Q: The target is L-2-amino-thiazoline-4-carboxylic acid hydrolase from Pseudomonadota: MSTNDLEKQLARKERDWQSMIRITHDFFHAWRKSVKDKHGEAAAKEMELAFWENVGVGTGEMYLKRGGKPEDLEQIAFTMQRASDVMGETAHMNKDGKDVLVVHTACPWMDSFRAAGLPNQCGEGCDRWFQVAAQTISPKVRVVTESQLPRGGDTCTRRFTLIG

The starting binder is a nanobody, numbered sequentially rather than by an antibody scheme: QVQLQESGGGLVQAGGSLRLSCAASGSIHSIYFYGWYRQAPGKQRELVAAIIGYISEDYANSVKGRFTISRDNAANTVYLQMNSLKPEDTAVYYCNVRGRDPRGRVHDYWGQGTQVTVSS

This is the structural model for those sequences.
């Protein structure tokens, strides 16, 4: 493969990755709109939270299936951060004593919820994903949301703590 | 602001090996592309190896089987292991990374380059 062909191949892979992120958002919002149109906003909100709970279970189960340690906060938070990176979200980790923070400074869910006519409404589902993923991994892992971009914060910040 | 520090270049005899390193520091949160480019005197700069996202490691045909790209996410560092070096591999090698700043905007960063010289 020539150098010019390699560069073209990589540009295509990058475009396809960005397209898949967009398609993933489109699938969620199209589904949520279908629930809203058929059953109203209260049902759409209920089903949105159930959706993210189910995604959270899947996230936690995959972490354990791949050999993740149930009480290793850094490994758990890194897994959540990596999932965010794959989805085009801007996140990093900080240690705070024994606790670990996952910090988002920018997030495309803000934009896609705004485009769907639901500005600033991405926070509850995201919180449920974090909470359920952590609980699926271990009942001793707690996640607390300390700030959210959709609520006027400078970041979305989630603190991981071991109970007991 | 992001700084890239390349190291590991030098003079080596044909058939030898070198390992290049590039460490990224500063305000970069989501590096999703690492590339190694090279430029020989009088030639255009060419991409020789790359990692994109969590998807693939890709190589130019001229280095495939001899060079290996790898990364250490904890250190924000990319490596190029260069084996079975040939005089034709003589070039300045440049590190390239693409990532997001804290506001999520995509930026493309380049190192200053490190000289690799392969004697016959």
């Amino acid at each position: 493969m020539s150098t010019n062909d390699l560069e073209k191949q990589l540009a295509r892979k990058e475009r396809d990755w960005q397209s898949m992120i967009r398609i993933t958002h489109d699938f969620f919002h199209a589904w949520r709109k279908s629930v809203k149109d058929k059953h109203g906003e209260a049902a759409a909100k209920e089903m949105e939270l159930a959706f993210w709970e189910n995604v959270g279970v899947g996230t936690g189960e995959m972490y354990l299936k791949r050999g993740g340690k149930p009480e290793d906060l850094e490994q758990i938070a890194f897994t959540m951060q990596r999932a965010s990176d794959v989805m085009g979200e801007t996140a990093h980790m900080n240690k705070d004593g024994k606790d670990v923070l996952v910090v988002h400074t920018a997030c495309p869910w803000m934009d896609s919820f705004r485009a769907a006519g639901l500005p600033n409404q991405c926070g509850e589902g995201c919180d449920r994903w974090f909470q359920v993923a952590a609980q699926t991994i271990s009942p001793k892992v707690r996640v607390v949301t300390e700030s959210q971009l959709p609520r006027g914060g400078d970041t979305c910040t989630r603190r991981f703590t071991l109970i007991g | 602001q992001v700084q890239l520090q390349e190291s590991g270049g030098g003079l080596v005899q044909a058939g030898g090996s070198l390992r290049l390193s590039c460490a990224a520091s500063g305000s970069i949160h989501s590096i999703y592309f690492y590339g190694w480019y090279r430029q020989a005197p009088g030639k255009q700069r060419e991409l020789v190896a790359a990692i994109i996202g969590y998807i693939s490691e890709d190589y130019a045909n001229s280095v495939k089987g001899r060079f290996t790209i790898s990364r250490d996410n904890a250190a924000n560092t990319v490596y190029l292991q260069m084996n079975s070096l040939k005089p034709e591999d003589t070039a300045v090698y440049y590190c390239n990374v693409r990532g997001r700043d804290p506001r999520g905007r995509v930026h493309d960063y380049w190192g200053q380059g490190t000289q690799v010289t392969v004697s016959s």

Where do they meet?

A: The nanobody's framework and CDR2 lie along the target's N-terminal helix, which presents L6, L10, K13, E14 and W17. Its loops also reach a second target helix bearing R82 and D85, and strands bearing T90, H92 and T105. All structures and binding effects here are computed, not measured, and may be mistaken.

Q: Take the start as the reference. Its D58 in CDR2 touches target L10 and forms a salt bridge with K13, while R100 in CDR3 rests on target G88. What do D58Y and R100Y do?

A: The mutant is a far poorer predicted binder, with no reliable pose. Two charges give way to bulky rings at once, so neither mutation can be singled out.

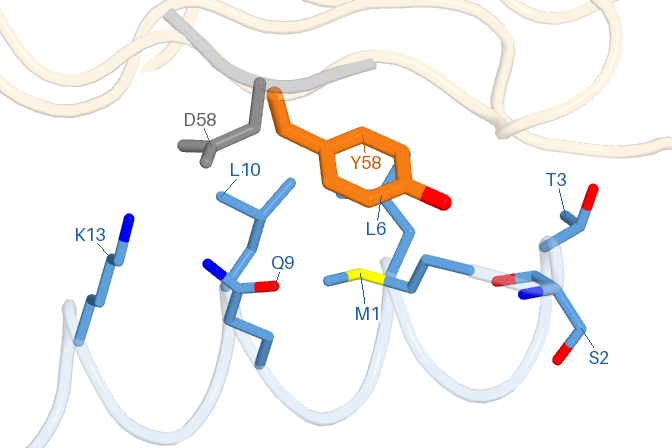
D58Y overlaid on the reference pose near target L6, Q9, L10 and K13, with the old side chain gray, the new one orange and target residues blue. In every panel, a dashed line is a polar contact in that particular model; some don't hold up in repeat predictions, and the text doesn't count them.

Q: G53 in CDR2 has no steady contact. What about G53L?

A: This is a better predicted binder and becomes the reference. Leucine settles against target W17, probably covering a hydrophobic surface that glycine cannot reach. The gain comes even though binder S30 loses its hydrogen bond to target D85.

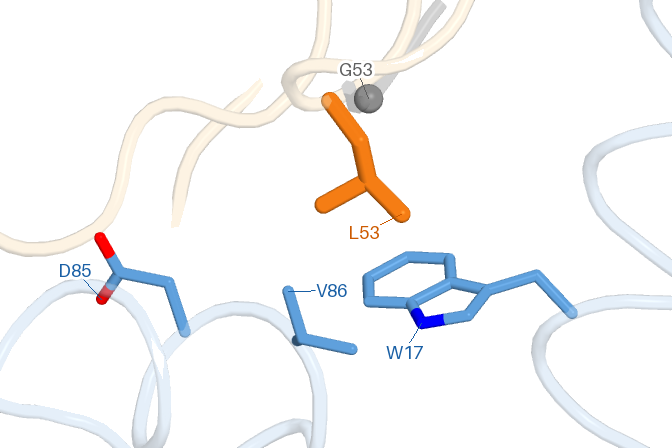
G53L beside target W17, D85 and V86.

Q: D58 still meets target L10 and K13, and P102 in CDR3 hydrogen-bonds through its backbone to target T105. How do D58L and P102R fare?

A: Predicted binding is about level, so the reference stays. L58 trades the salt bridge for packing on target L6, L10 and K13. R102 keeps the backbone bond and also leans on T105. Both positions may be tolerant, or a gain may mask a loss.

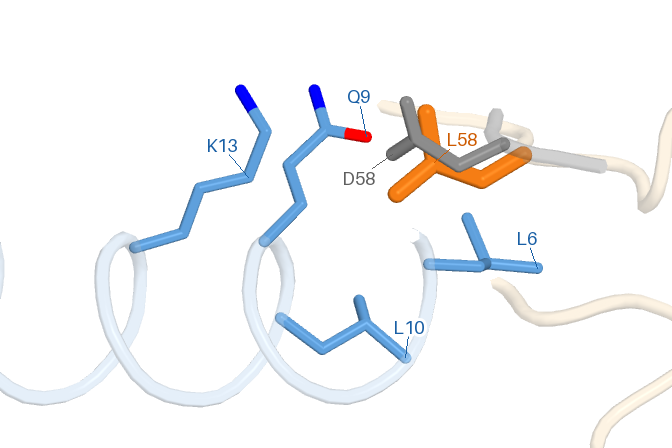
D58L among target L6, Q9, L10 and K13.

Q: R100 now lies against target G88 and T90. What happens with R100I alone?

A: It makes a far poorer predicted binder that finds no dependable pose. Arginine's long, flexible, charged side chain may suit this polar edge better than a branched hydrophobic one, though its modest contacts do not explain so large a drop.

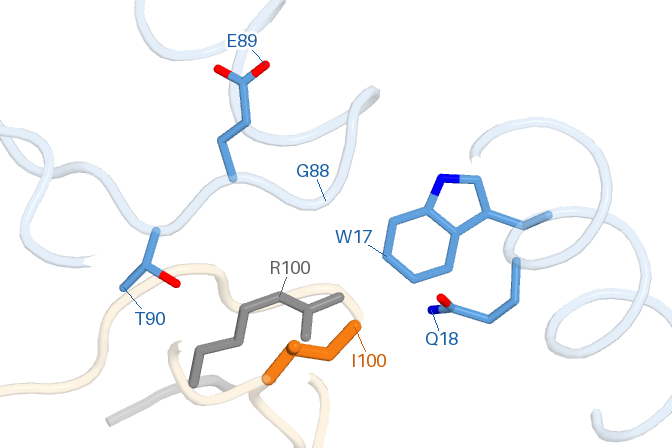
R100I overlaid on the reference pose near target G88, E89 and T90.

Q: F33 in CDR1 only grazes target L10, and S56 in CDR2 only grazes target K13. What about F33L with S56D?

A: Together they give a better predicted binder, and both enter the reference. L33 packs against target L10, as does binder A50, while D56 forms a salt bridge with target K13. A snugger hydrophobic fit or the charge pairing could be responsible.

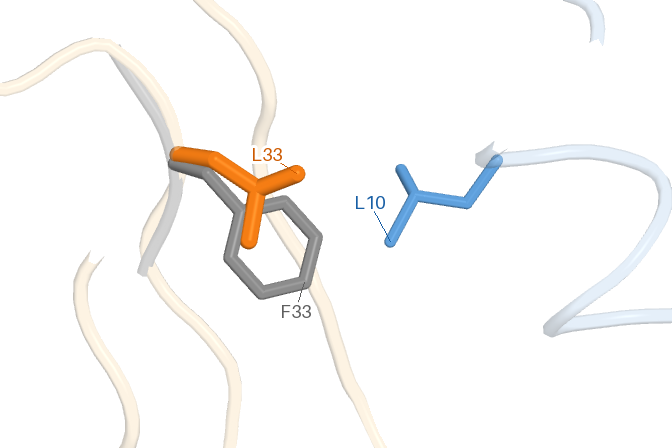
F33L next to target L10.

Q: Y32 in CDR1 hydrogen-bonds to target E14 and lies against both E14 and W17. What does Y32I do?

A: The result is a poorer predicted binder. Isoleucine keeps only the W17 contact, and binder Y54 also loses its hold on target D85. Tyrosine likely fits because it offers a ring to the tryptophan and a hydroxyl to the glutamate.

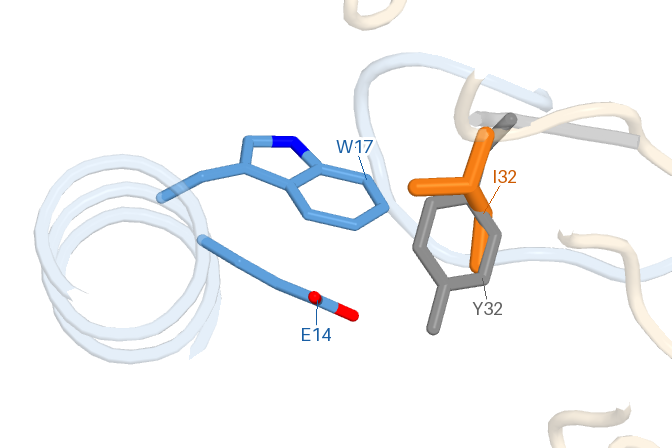
Y32I beside target E14 and W17.

Q: In the current reference, S30 in CDR1 hydrogen-bonds to target D85 and the backbone of E89 and A91, and L53 rests on target W17. What about S30R with L53F?

A: That pair is a far poorer predicted binder. R30 forms a salt bridge with target D85 and keeps the A91 bond but loses the one to E89. F53 still meets W17, while binder R100 leaves target T90. Either larger side chain may crowd the interface, and the new salt bridge does not compensate.

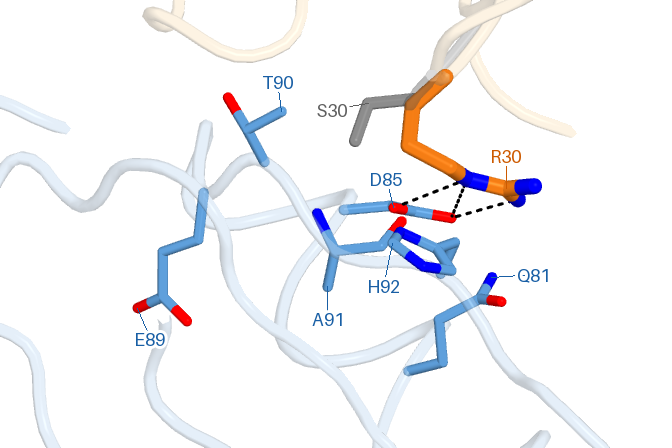
S30R near target D85, E89, T90 and A91.

Q: I52 in CDR2 sits against target L10, K13 and E14, and G104 in CDR3 just brushes target T90 and A106. How do I52L and G104R compare?

A: They yield a poorer predicted binder. L52 retains only K13. R104 reaches target A106 and P108 and pairs with D111, but binder R100 loses target T90 and P102 loses its bond to T105. Leucine's different branching may fit the helix less well, or arginine may displace CDR3.

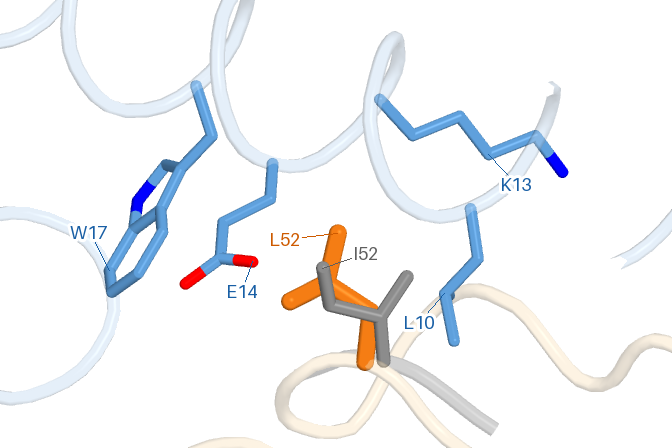
I52L among target L10, K13, E14 and W17.

Q: And G104A alone, at that light contact with target T90 and A106?

A: There is no real change in predicted binding, and glycine stays. Alanine makes the same faint contact. A few interactions appear nearby, including a hydrogen bond from binder H29 to target H92, without evident benefit. A methyl group seems simply to be tolerated.

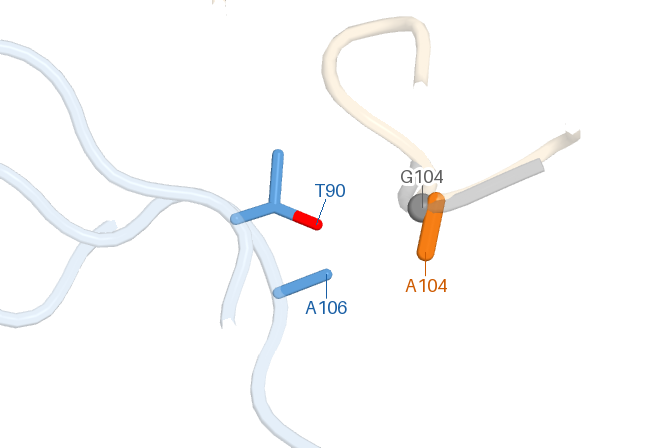
G104A near target T90 and A106.

Q: D56 has its salt bridge with target K13. What does D56N do?

A: The mutant is about as good a predicted binder, and D56 is kept. Asparagine has no steady contact, so the salt bridge appears dispensable, perhaps because binder D58 can also pair with that lysine. This hints that F33L drove the earlier gain, although it is never tested alone.

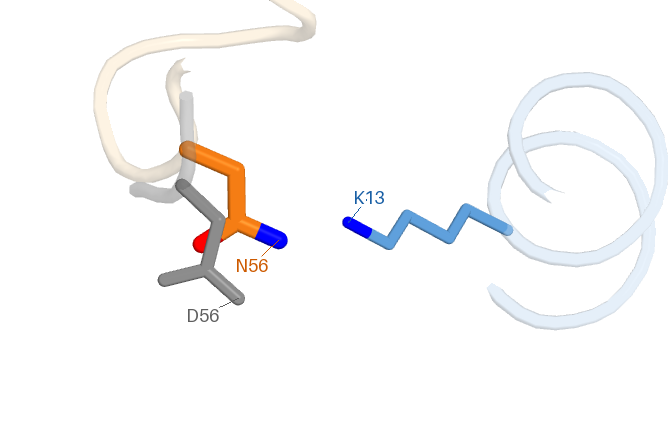
D56N beside target K13.

Q: H29 in CDR1 lies on target T90 and H92. What about H29Y?

A: A better predicted binder results, and it becomes the reference. Tyrosine touches the same two residues, so the contacts alone do not explain the gain. Its larger ring may cover the strand more fully.

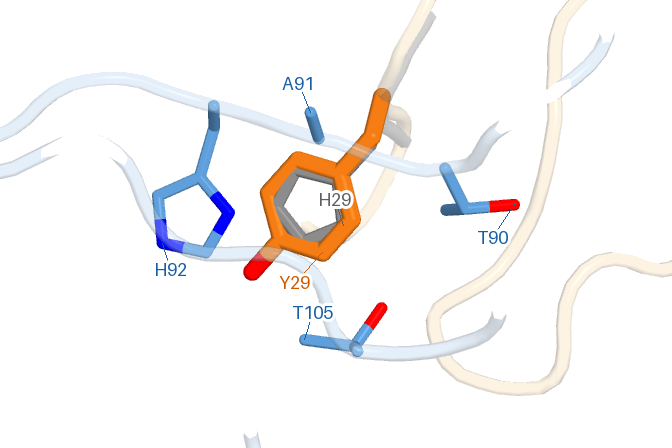
H29Y by target T90, A91, H92 and T105.

Q: I55 in CDR2 makes only glancing contact with target R82. How does I55N fare?

A: Predicted binding is essentially unchanged, so isoleucine remains. Asparagine skims R82 just as lightly, suggesting a peripheral position that accepts either polar or hydrophobic character.

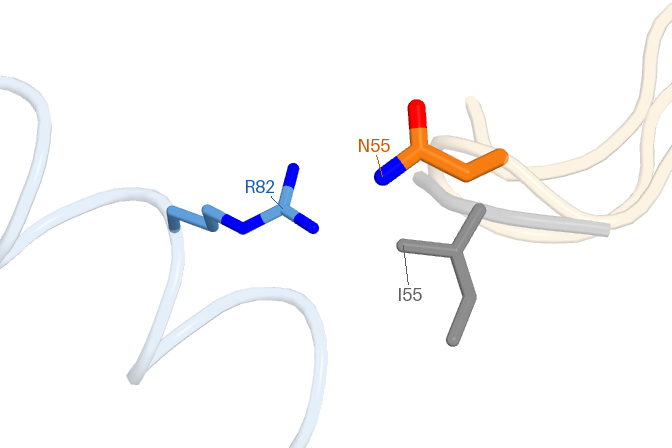
I55N near target R82.

Q: S30 has its hydrogen bonds to target D85, E89 and A91, and G104 brushes target T90 and A106. What about S30V with G104T?

A: This mutant is a far poorer predicted binder, and no convincing pose emerges. Valine lacks serine's hydroxyl, and threonine adds a branched side chain where the loop had none. Either could disturb the fit.

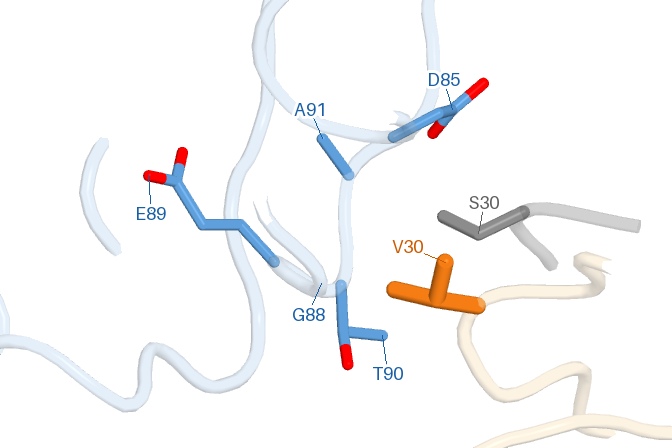
S30V overlaid on the reference pose near target D85, E89, T90 and A91.

Q: L53 rests on target W17, and Y59 in CDR2 hardly reaches target L6. What do L53Y and Y59S do?

A: They make a poorer predicted binder. Y53 leaves W17 and hydrogen-bonds to target R82, while S59 stays marginal. Binder E46, Y54 and N73 lose interactions with target T3, D85 and F78, respectively. Giving up the tryptophan is a plausible cause, but Y59S may contribute.

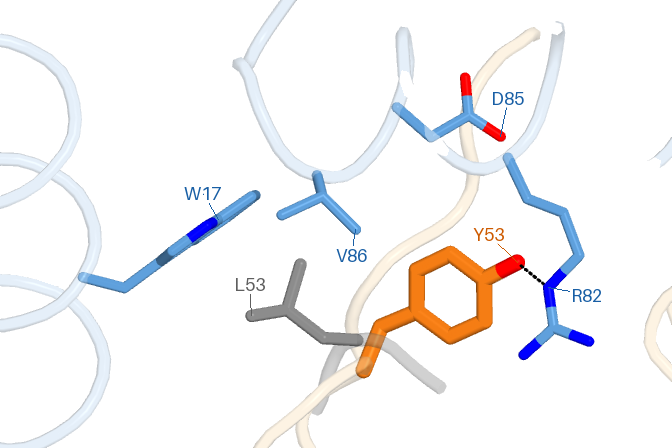
L53Y among target W17, R82, D85 and V86.

Q: With S30 still bonded to target D85, E89 and A91, and G104 close to target T90 and A106, what about S30G with G104D?

A: Here too the mutant is a poorer predicted binder. G30 keeps only a backbone bond to A91. D104 hydrogen-bonds to T90 and touches A106, and binder S27 and I28 bond to target H92, but binder R100 leaves target G88. The new bonds may not make up for serine's, though the two mutations cannot be separated.

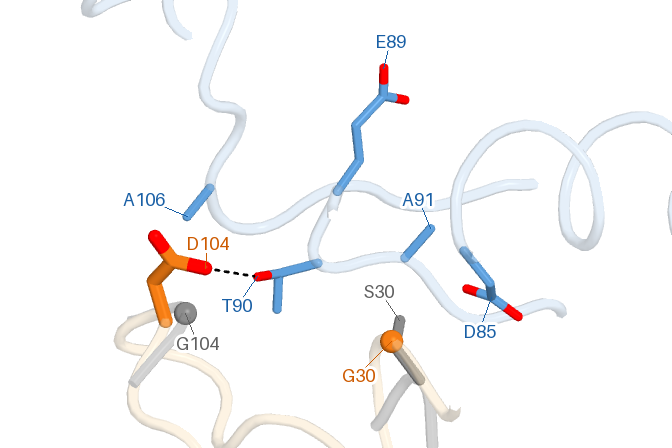
S30G and G104D near target D85, E89, T90, A91 and A106.

Q: Which design comes out best overall?

A: The one carrying H29Y, F33L, G53L and S56D, a far better predicted binder than the start, with a confidently modelled interface: QVQLQESGGGLVQAGGSLRLSCAASGSIYSIYLYGWYRQAPGKQRELVAAIILYIDEDYANSVKGRFTISRDNAANTVYLQMNSLKPEDTAVYYCNVRGRDPRGRVHDYWGQGTQVTVSS

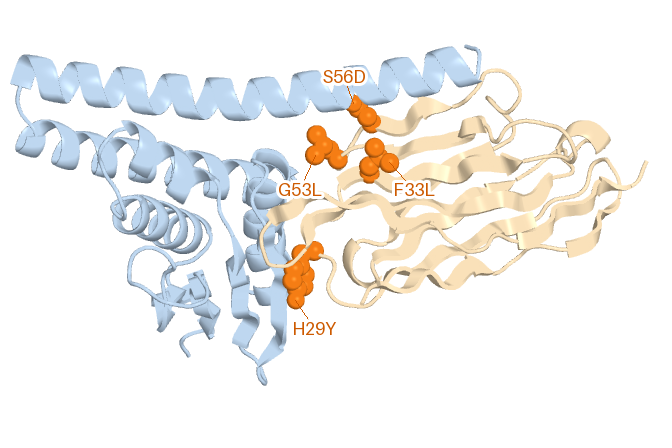
The final complex, with the target pale blue, the binder pale orange and side chains that differ from the start as orange spheres.

Q: What does this target want from a binder?

A: Along the target's first helix, the predictions favor aliphatic packing, with binder L53 on W17 and binder L33 and I52 on L10, plus binder Y32 spanning E14 and W17. In the final model, binder R98 also pairs with target E14, and binder Y54 covers the second helix.

Near the strands, they favor tyrosine at binder position 29, over target T90 and H92, and arginine at 100. Serine at 30, bonding to target D85 and nearby backbone, also looks worth keeping, although it only ever changes alongside another residue. Binder positions 55 and 56 appear tolerant, and 104 accepts glycine or alanine.

They disfavor isoleucine at binder positions 32 and 100. Less certainly, because the evidence comes from double mutants, they disfavor aromatic rings at 53 and anything larger than alanine at 104. Close fit seems to count for more here than added salt bridges.